User: A lone cysteine sits on the helical face where a nanobody is modelled against the Rop family plasmid primer RNA-binding protein from Salmonella.

The target is: MSEKRMAAGLRRSLSALKRKITGLAAEWGDTDYSVMAALSRICDSIDEADEQLRYVLEEKDLIRENDDI

The starting nanobody is: QVQLVESGGGSVQAGGSLRLSCAASGNTGILNTMGWFRQGPGKEREGVASIRLRLGRIYYTDSVKGRFTISQDNAKNTIYLQMNSLKPEDTAMYFCAGAFALLGGGLPAGEYKYWGRGTQVTVSS

Predicted starting complex, target first:
């Protein structure tokens, strides 16, 4: 239970970070596309972390497949 | 700015195949995800398939699983949709779309900011 609850919290936090970065990107707009590309890569890294977390939870039989943030 | 250009649409008999292409140009490094959407006569636009460009995760709507395949060529900033075993109900205008990031799933149209003009697919019985 504690591990499952901690993982759910982490996934919610990763999702919130992605939402915040997307909002910052929208405010930045077309000001500089190299910055936008860098922000997009941060979102990729967040997705990768969530994928790794999902993999760990599946190995421990704590979640079902195909859950994404 | 990002531009998306679809190609490969056309008319085909039921049971046939078509391959759609969508080339992205401009500042494509801002894209996290690209996908295919379709809109049939009198229907709302629906997500068909999408792919996370760097991570490779793929999403399909249920009605096309096993028949359609999304793929990408990163060197060309292009995604494809191989459509096999086409049915008349697949008749629609097909749109390429791109997103900075996915906050929900890969199929809701609201996740996507960049859109092509579409290519028509017509499947006759």
């Amino acid at each position: 239970m504690s591990e499952k609850r901690m993982a759910a919290g982490l996934r919610r936090s990763l999702s919130a970070l992605k939402r915040k970065i997307t909002g910052l990107a929208a405010e930045w707009g077309d000001t500089d596309y190299s910055v936008m590309a860098a922000l997009s890569r941060i979102c990729d890294s967040i997705d990768e972390a969530d994928e790794q977390l999902r993999y760990v939870l599946e190995e421990k039989d704590l979640i079902r497949e195909n859950d994404d943030i | 700015q990002v531009q998306l250009v679809e190609s490969g649409g056309g008319s085909v008999q039921a049971g046939g195949s078509l391959r759609l292409s969508c080339a992205a140009s401009g500042n494509t490094g801002i894209l996290n995800t690209m996908g295919w959407f379709r809109q049939g006569p009198g229907k709302e636009r629906e997500g068909v398939a999408s792919i996370r460009l760097r991570l490779g995760r793929i999403y399909y709507t249920d009605s096309v699983k096993g028949r359609f395949t999304i793929s990408q060529d990163n060197a060309k900033n292009t995604i494809y949709l191989q459509m096999n075993s086409l049915k008349p109900e697949d008749t629609a205008m097909y749109f390429c779309a791109g997103a900075f990031a996915l906050l929900g799933g890969g199929l809701p149209a609201g996740e996507y900011k960049y859109w092509g003009r579409g290519t028509q697919v017509t499947v006759s019985s």

How should I read the results of changing it?

Expert: However plausible they look, the structures and binding effects are all computed, and none is measured. Each step makes replacements in the nanobody, numbered sequentially, and is compared with the incumbent, the best design so far.

User: After F100L, how well does this nanobody bind?

Expert: Less well, by prediction. Phe100, in CDR3, lies against the target's Thr22, Ala25, Met36, Leu39 and Ser40. Leucine adds a backbone hydrogen bond to Ser40 but loses Thr22 and Leu39, suggesting it is too small for this largely hydrophobic patch.

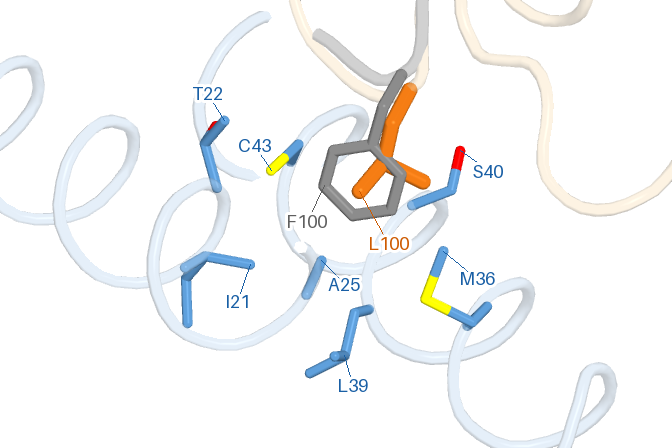
F100L beside the target's Thr22, Met36 and Leu39, with the old side chain gray, the new one orange and target residues blue. These views use one predicted model apiece and draw its polar contacts as dashes; a bond that most other predictions lack is treated as absent in the text.

User: Would ordering L103Q give me a better binder?

Expert: No, an equivalent one is predicted, so the incumbent stays. Leu103, in CDR3, rests on the target's Lys18, Arg19 and Thr22. Glutamine keeps the first two and hydrogen bonds to Thr22, while the binder's Gly104 gains a backbone bond with the target's Ile69. This spot seems to tolerate polarity.

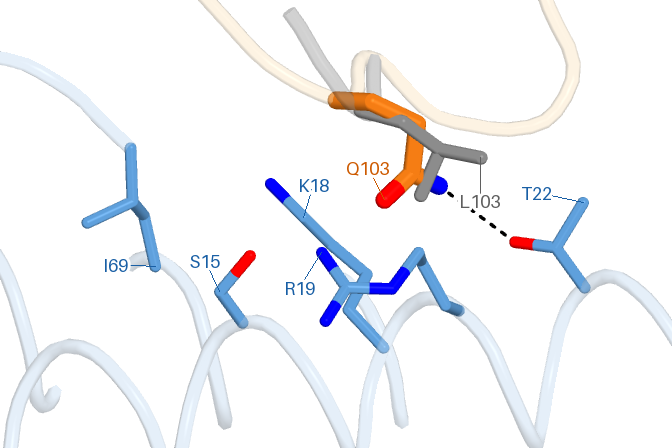
L103Q near the target's Lys18, Arg19 and Thr22.

User: Is the variant with F100T and L103W a stronger binder?

Expert: No, it is predicted to be far weaker. No reliable bound arrangement emerges, so new contacts cannot be read. Losing the ring at 100 may matter, but the replacements cannot be separated here.

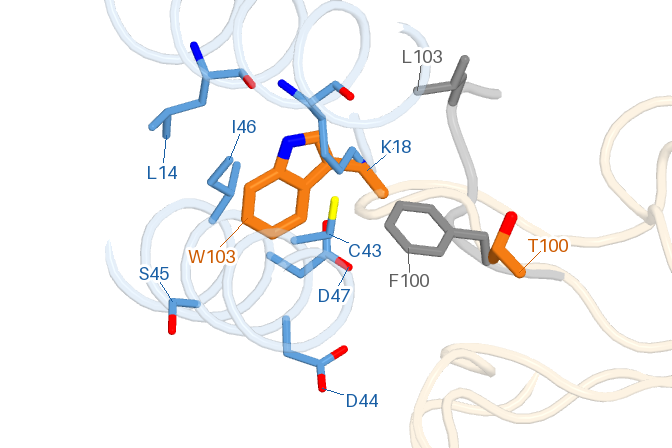
L103W and F100T laid onto the earlier design's pose, with the target's Lys18, Cys43 and Asp47.

User: Is F100V something I'd regret ordering?

Expert: Probably, as predicted binding gets much worse. The nanobody's placement becomes uncertain. Valine is hydrophobic but short, and presumably cannot span the patch that phenylalanine covers.

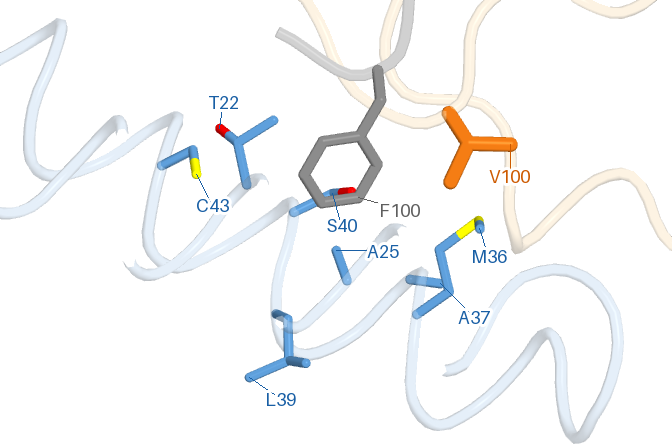
F100V with the target's Thr22, Met36 and Leu39.

User: Is F100Y predicted to bind less well than the incumbent?

Expert: Yes, weaker binding is predicted. Tyrosine keeps the target's Ala25 and Met36 and makes a backbone hydrogen bond to Ser40, but leaves Thr22 and Leu39. The hydroxyl may displace the ring, and new contacts from the binder's Ile30 and Arg52 do not compensate.

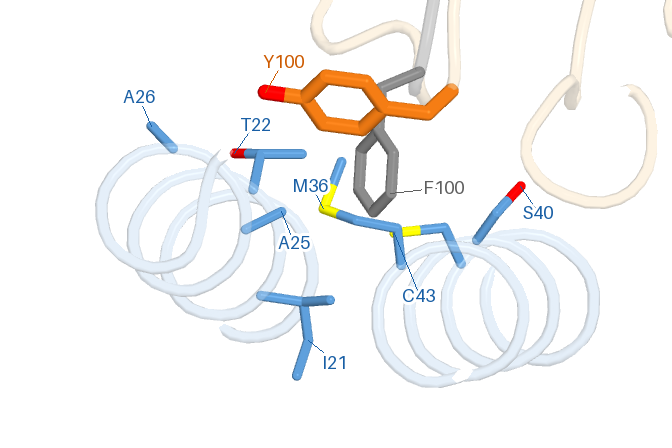
F100Y with the target's Ala25, Met36 and Ser40.

User: Is L102T worth pursuing for binding?

Expert: Yes, it is predicted to bind better and becomes the incumbent. Either residue at this CDR3 position bonds to the target's Lys18 through its backbone. Elsewhere, the binder's Gly29 gains a backbone hydrogen bond to the target's Arg41, and its Leu55 meets Glu51. The benefit may be indirect, with a compact side chain letting the loop settle.

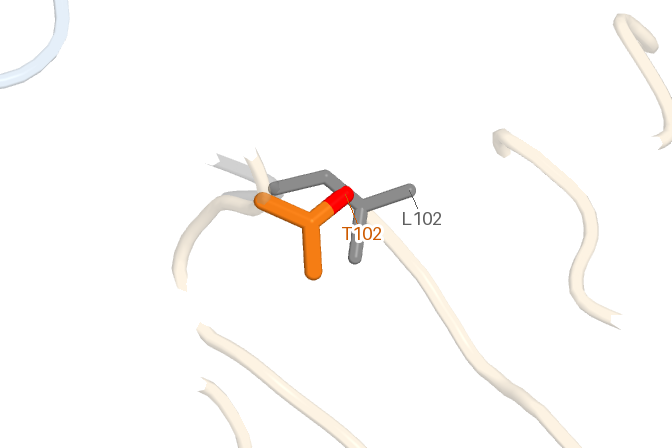
L102T, with no target residue close enough to be drawn.

User: How well does it bind after R52N?

Expert: Probably less well than before. Arg52, in CDR2, forms a salt bridge with the target's Asp47, despite lying near the target's positive Lys18. Asparagine offers Asp47 only a neutral hydrogen bond, so the attraction apparently outweighs the repulsion.

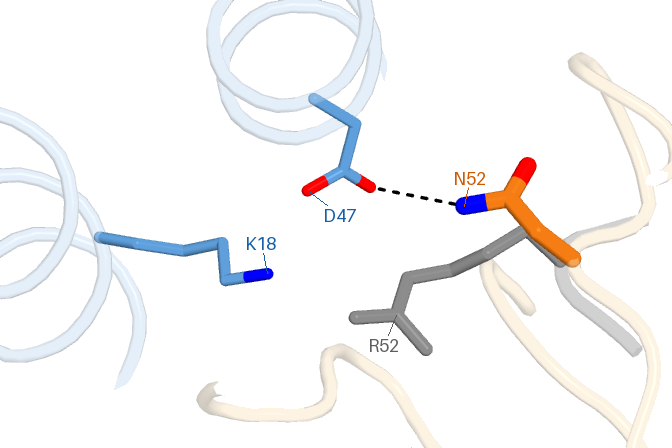
R52N with the target's Lys18 and Asp47.

User: Would G29Y together with F100M give me a better binder?

Expert: No, a worse one is predicted. Tyr29, in CDR1, keeps the backbone bond to the target's Arg41 and adds packing on Tyr33 and Ala37. Met100 covers much of the patch but misses the target's Met36 and Cys43, which Phe100 touches in the incumbent. That loss may be responsible, though neither replacement is isolated.

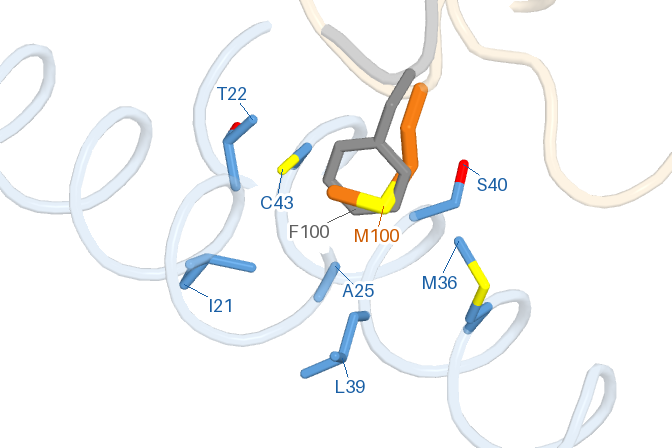
F100M with the target's Met36, Leu39 and Cys43.

User: Is the R57N variant stronger?

Expert: No, it is modelled as weaker. Arg57, in CDR2, pairs with the target's Glu51 while lying near the target's own Arg54. Asparagine only grazes them, and the binder's Gly29 loses its bond to Arg41. Length and positive charge both seem useful here.

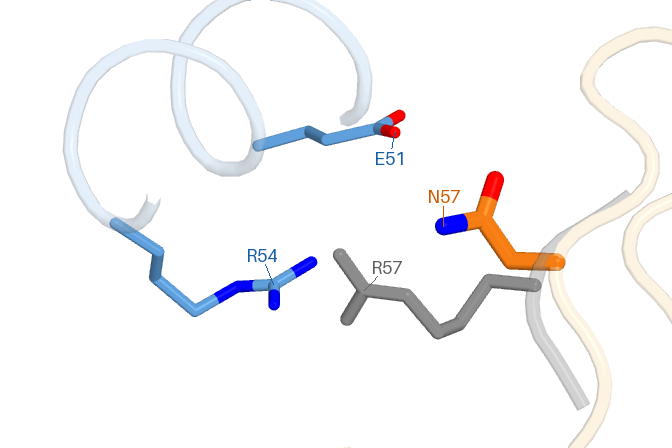
R57N with the target's Glu51 and Arg54.

User: Would I regret ordering F100S?

Expert: Probably, since predicted binding falls sharply. Phe100 spans the target's patch from Ile21 to Cys43, whereas serine yields no trustworthy complex. A tiny polar side chain would leave that surface uncovered.

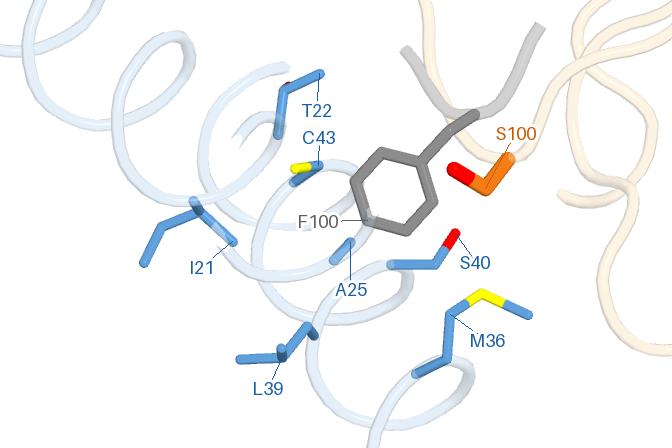
F100S with the target's Ile21, Met36 and Cys43.

User: Is weaker binding predicted for L103F with G105R?

Expert: No, better binding is expected, and both join the incumbent. Phe103 keeps leucine's packing on the target's Lys18 and Arg19 and adds Ile69. Arg105 reaches the target's Asp67, where glycine had no steady contact, although the binder's Ala101 leaves Cys43. CDR3 seems to benefit from engaging the target's acidic tail, but the credit cannot be divided.

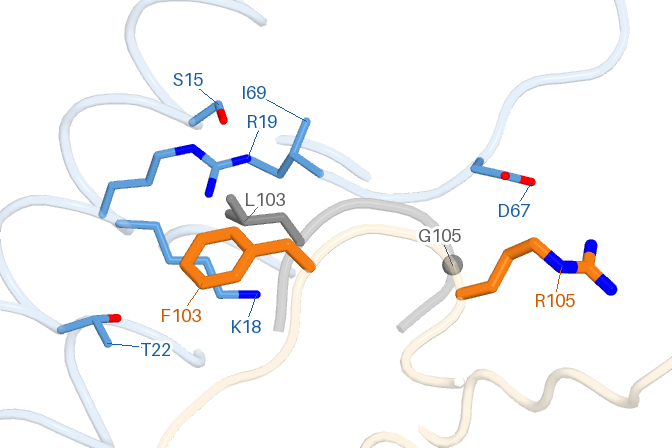
L103F and G105R with the target's Lys18, Arg19, Asp67 and Ile69.

User: Is F100N worth pursuing?

Expert: No, it is predicted to bind far worse. The nanobody has no dependable placement. A small polar amide is presumably a poor substitute for a ring against the target's Ile21, Met36 and Leu39.

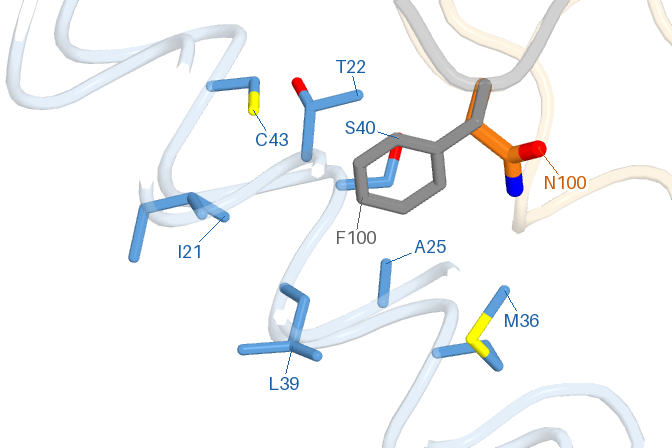
F100N laid onto the earlier design's pose, with the target's Ile21, Met36 and Leu39.

User: After N32T, how well does it bind?

Expert: Probably better than before, so Thr32 is carried forward. Asn32, in CDR1, hydrogen bonds to the target's Asp44 and Asp47, while threonine packs against Ser40 and Asp44. The binder's Gly29 switches its bond from Arg41 to Ser40 and its Leu55 gains Asp44, though its Ile30 and Arg52 each lose a hydrogen bond. A snug fit may matter more here than polar bonding.

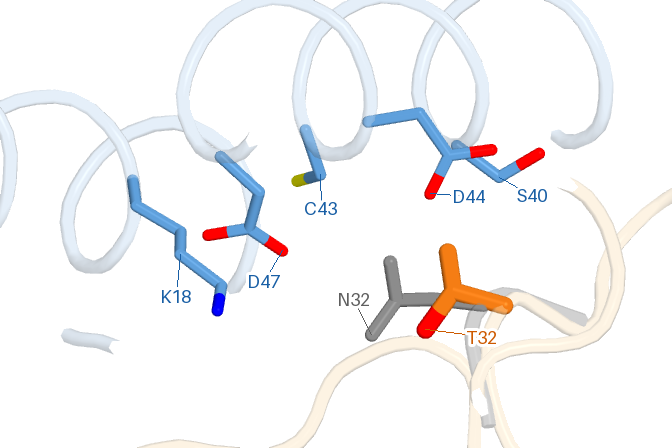
N32T with the target's Ser40, Asp44 and Asp47.

User: Would F100S on this incumbent give me a better binder?

Expert: No, a far worse one is predicted. Again no credible complex forms, so the accumulated gains apparently cannot replace the ring's hydrophobic packing.

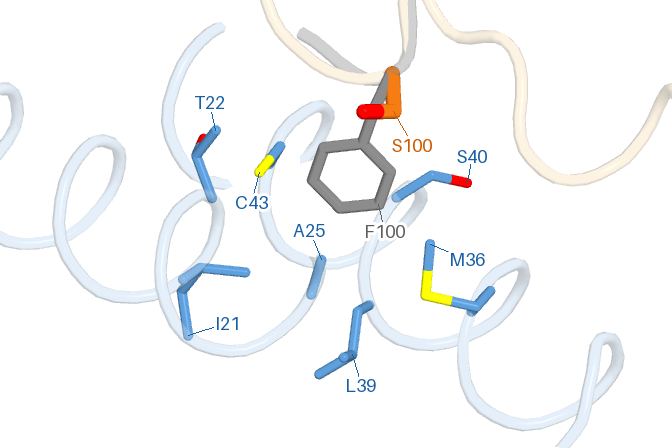
F100S laid onto the earlier design's pose, with the target's Met36, Leu39 and Cys43.

User: Is F100Y a stronger binder in this background?

Expert: No, it is predicted to be weaker. Tyrosine keeps much of the packing and hydrogen bonds to the target's backbone at Met36 and Ser40, but loses Ile21 and Cys43. As before, the hydroxyl seems to keep the ring from seating fully.

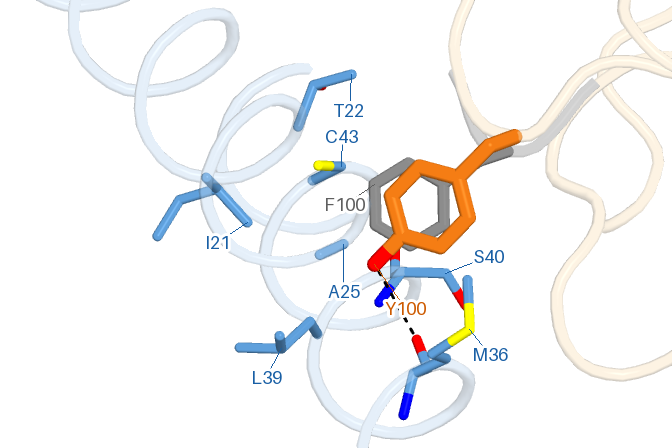
F100Y with the target's Ile21, Met36, Ser40 and Cys43.

User: Is N27S something I'd regret, binding-wise?

Expert: Not really, as predicted binding is about the same, and the incumbent stays. Both asparagine and serine at this CDR1 position lean on the target's Tyr33, so the amide appears dispensable.

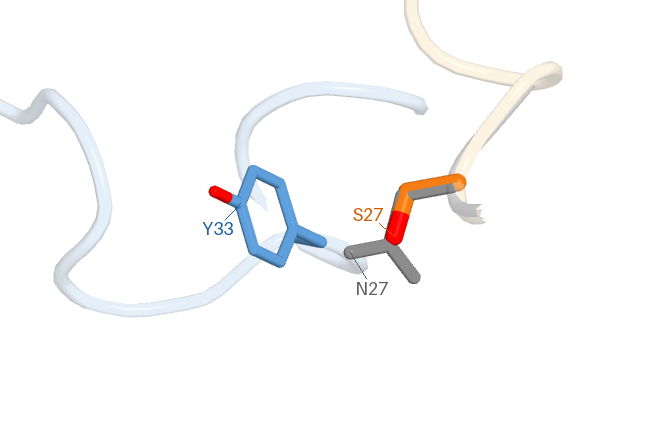
N27S beside the target's Tyr33.

User: Is the variant with G104S and R105P expected to bind less well?

Expert: Yes, weaker binding is expected. Gly104 bonds backbone to backbone with the target's Asp68 and Ile69, and Arg105 rests on Asp67. Neither new residue holds a steady contact, and the binder's Arg52 and Tyr59 lose their bonds to Asp68, despite gains along the helix. Serine and proline both restrict the backbone, so either might disturb the grip on the tail.

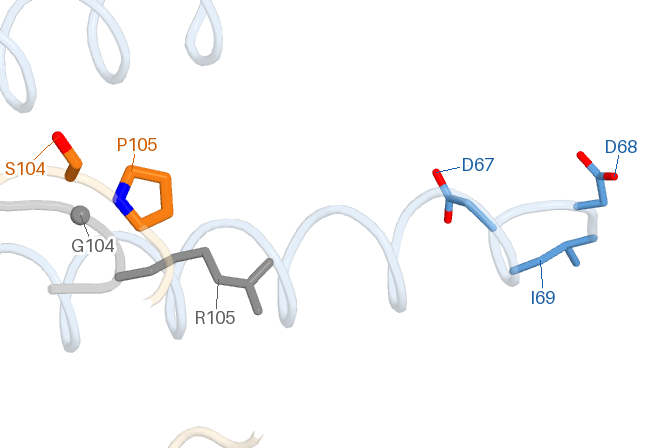
G104S and R105P with the target's Asp67, Asp68 and Ile69.

User: Is T102W worth pursuing for binding?

Expert: No, it is computed to bind worse. Tryptophan keeps the backbone bond to the target's Lys18 and adds packing and a hydrogen bond with Asp68. Other contacts shift: the binder's Arg52 gains a salt bridge to Glu51, but its Phe103 leaves Ile69 and its Tyr59 loses Asp68's backbone. The bulk may push the tail out of position.

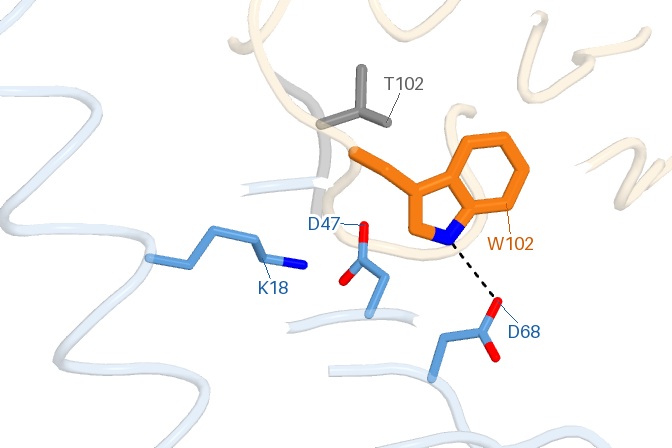
T102W with the target's Lys18, Asp47 and Asp68.

User: How well does it bind after T32Y?

Expert: Far less well, by prediction. Threonine sits on the target's Ser40 and Asp44, whereas tyrosine hydrogen bonds to Lys18 and Asp47 and packs on Cys43, Asp44 and Asp47. Meanwhile the binder's Gly29 loses Ser40, its Leu55 loses Asp44, and its Arg52 loses the salt bridge to Asp68. Crowding is plausible, but the contacts hardly explain so large a drop.

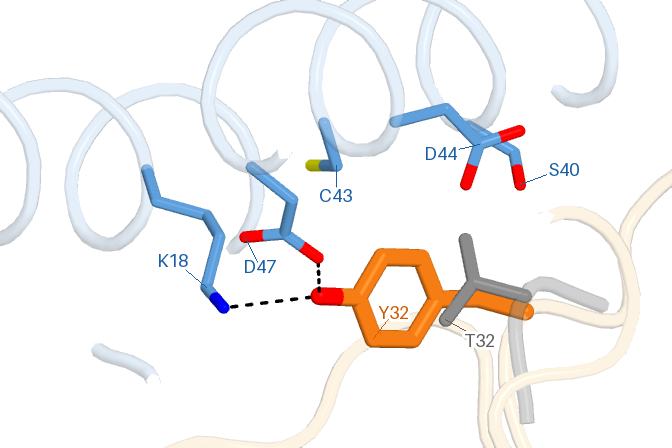
T32Y with the target's Lys18, Cys43, Asp44 and Asp47.

User: Which design is best overall?

Expert: The one carrying N32T, L102T, L103F and G105R. It is predicted to bind far better than the start, with a confidently modelled interface.

Its sequence is: QVQLVESGGGSVQAGGSLRLSCAASGNTGILTTMGWFRQGPGKEREGVASIRLRLGRIYYTDSVKGRFTISQDNAKNTIYLQMNSLKPEDTAMYFCAGAFATFGRGLPAGEYKYWGRGTQVTVSS

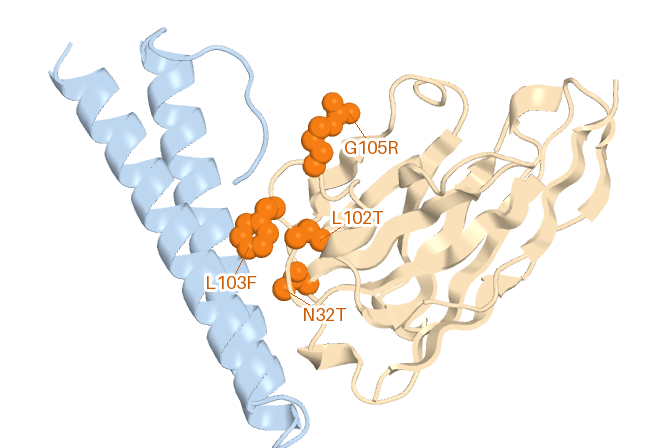
The final complex, with the target pale blue, the binder pale orange and side chains that differ from the start as orange spheres.

User: What does this target want from a binder?

Expert: Above all, the predictions favor phenylalanine at binder position 100, covering the target's Ile21, Thr22, Ala25, Met36, Leu39, Ser40 and Cys43. Leucine and tyrosine fall short, and valine, serine and asparagine fall far short.

They also favor positive charge facing the target's acidic residues. In the final model, the binder's Arg52 pairs with Asp47 and Asp68, and its Arg57 with Asp68, and asparagine at either position does worse. The binder's Arg54 pairs with Asp44 and its Tyr59 bonds to Asp68, though neither is varied.

Compact threonines are preferred at binder positions 32 and 102, while Phe103 and Arg105 are favored as a pair, flanking a Gly104 whose backbone holds the target's tail. Position 27 tolerates serine. The predictions argue against bulky aromatics at 32 and 102, against serine with proline at 104 and 105, and against trading close packing at 100 for extra hydrogen bonds.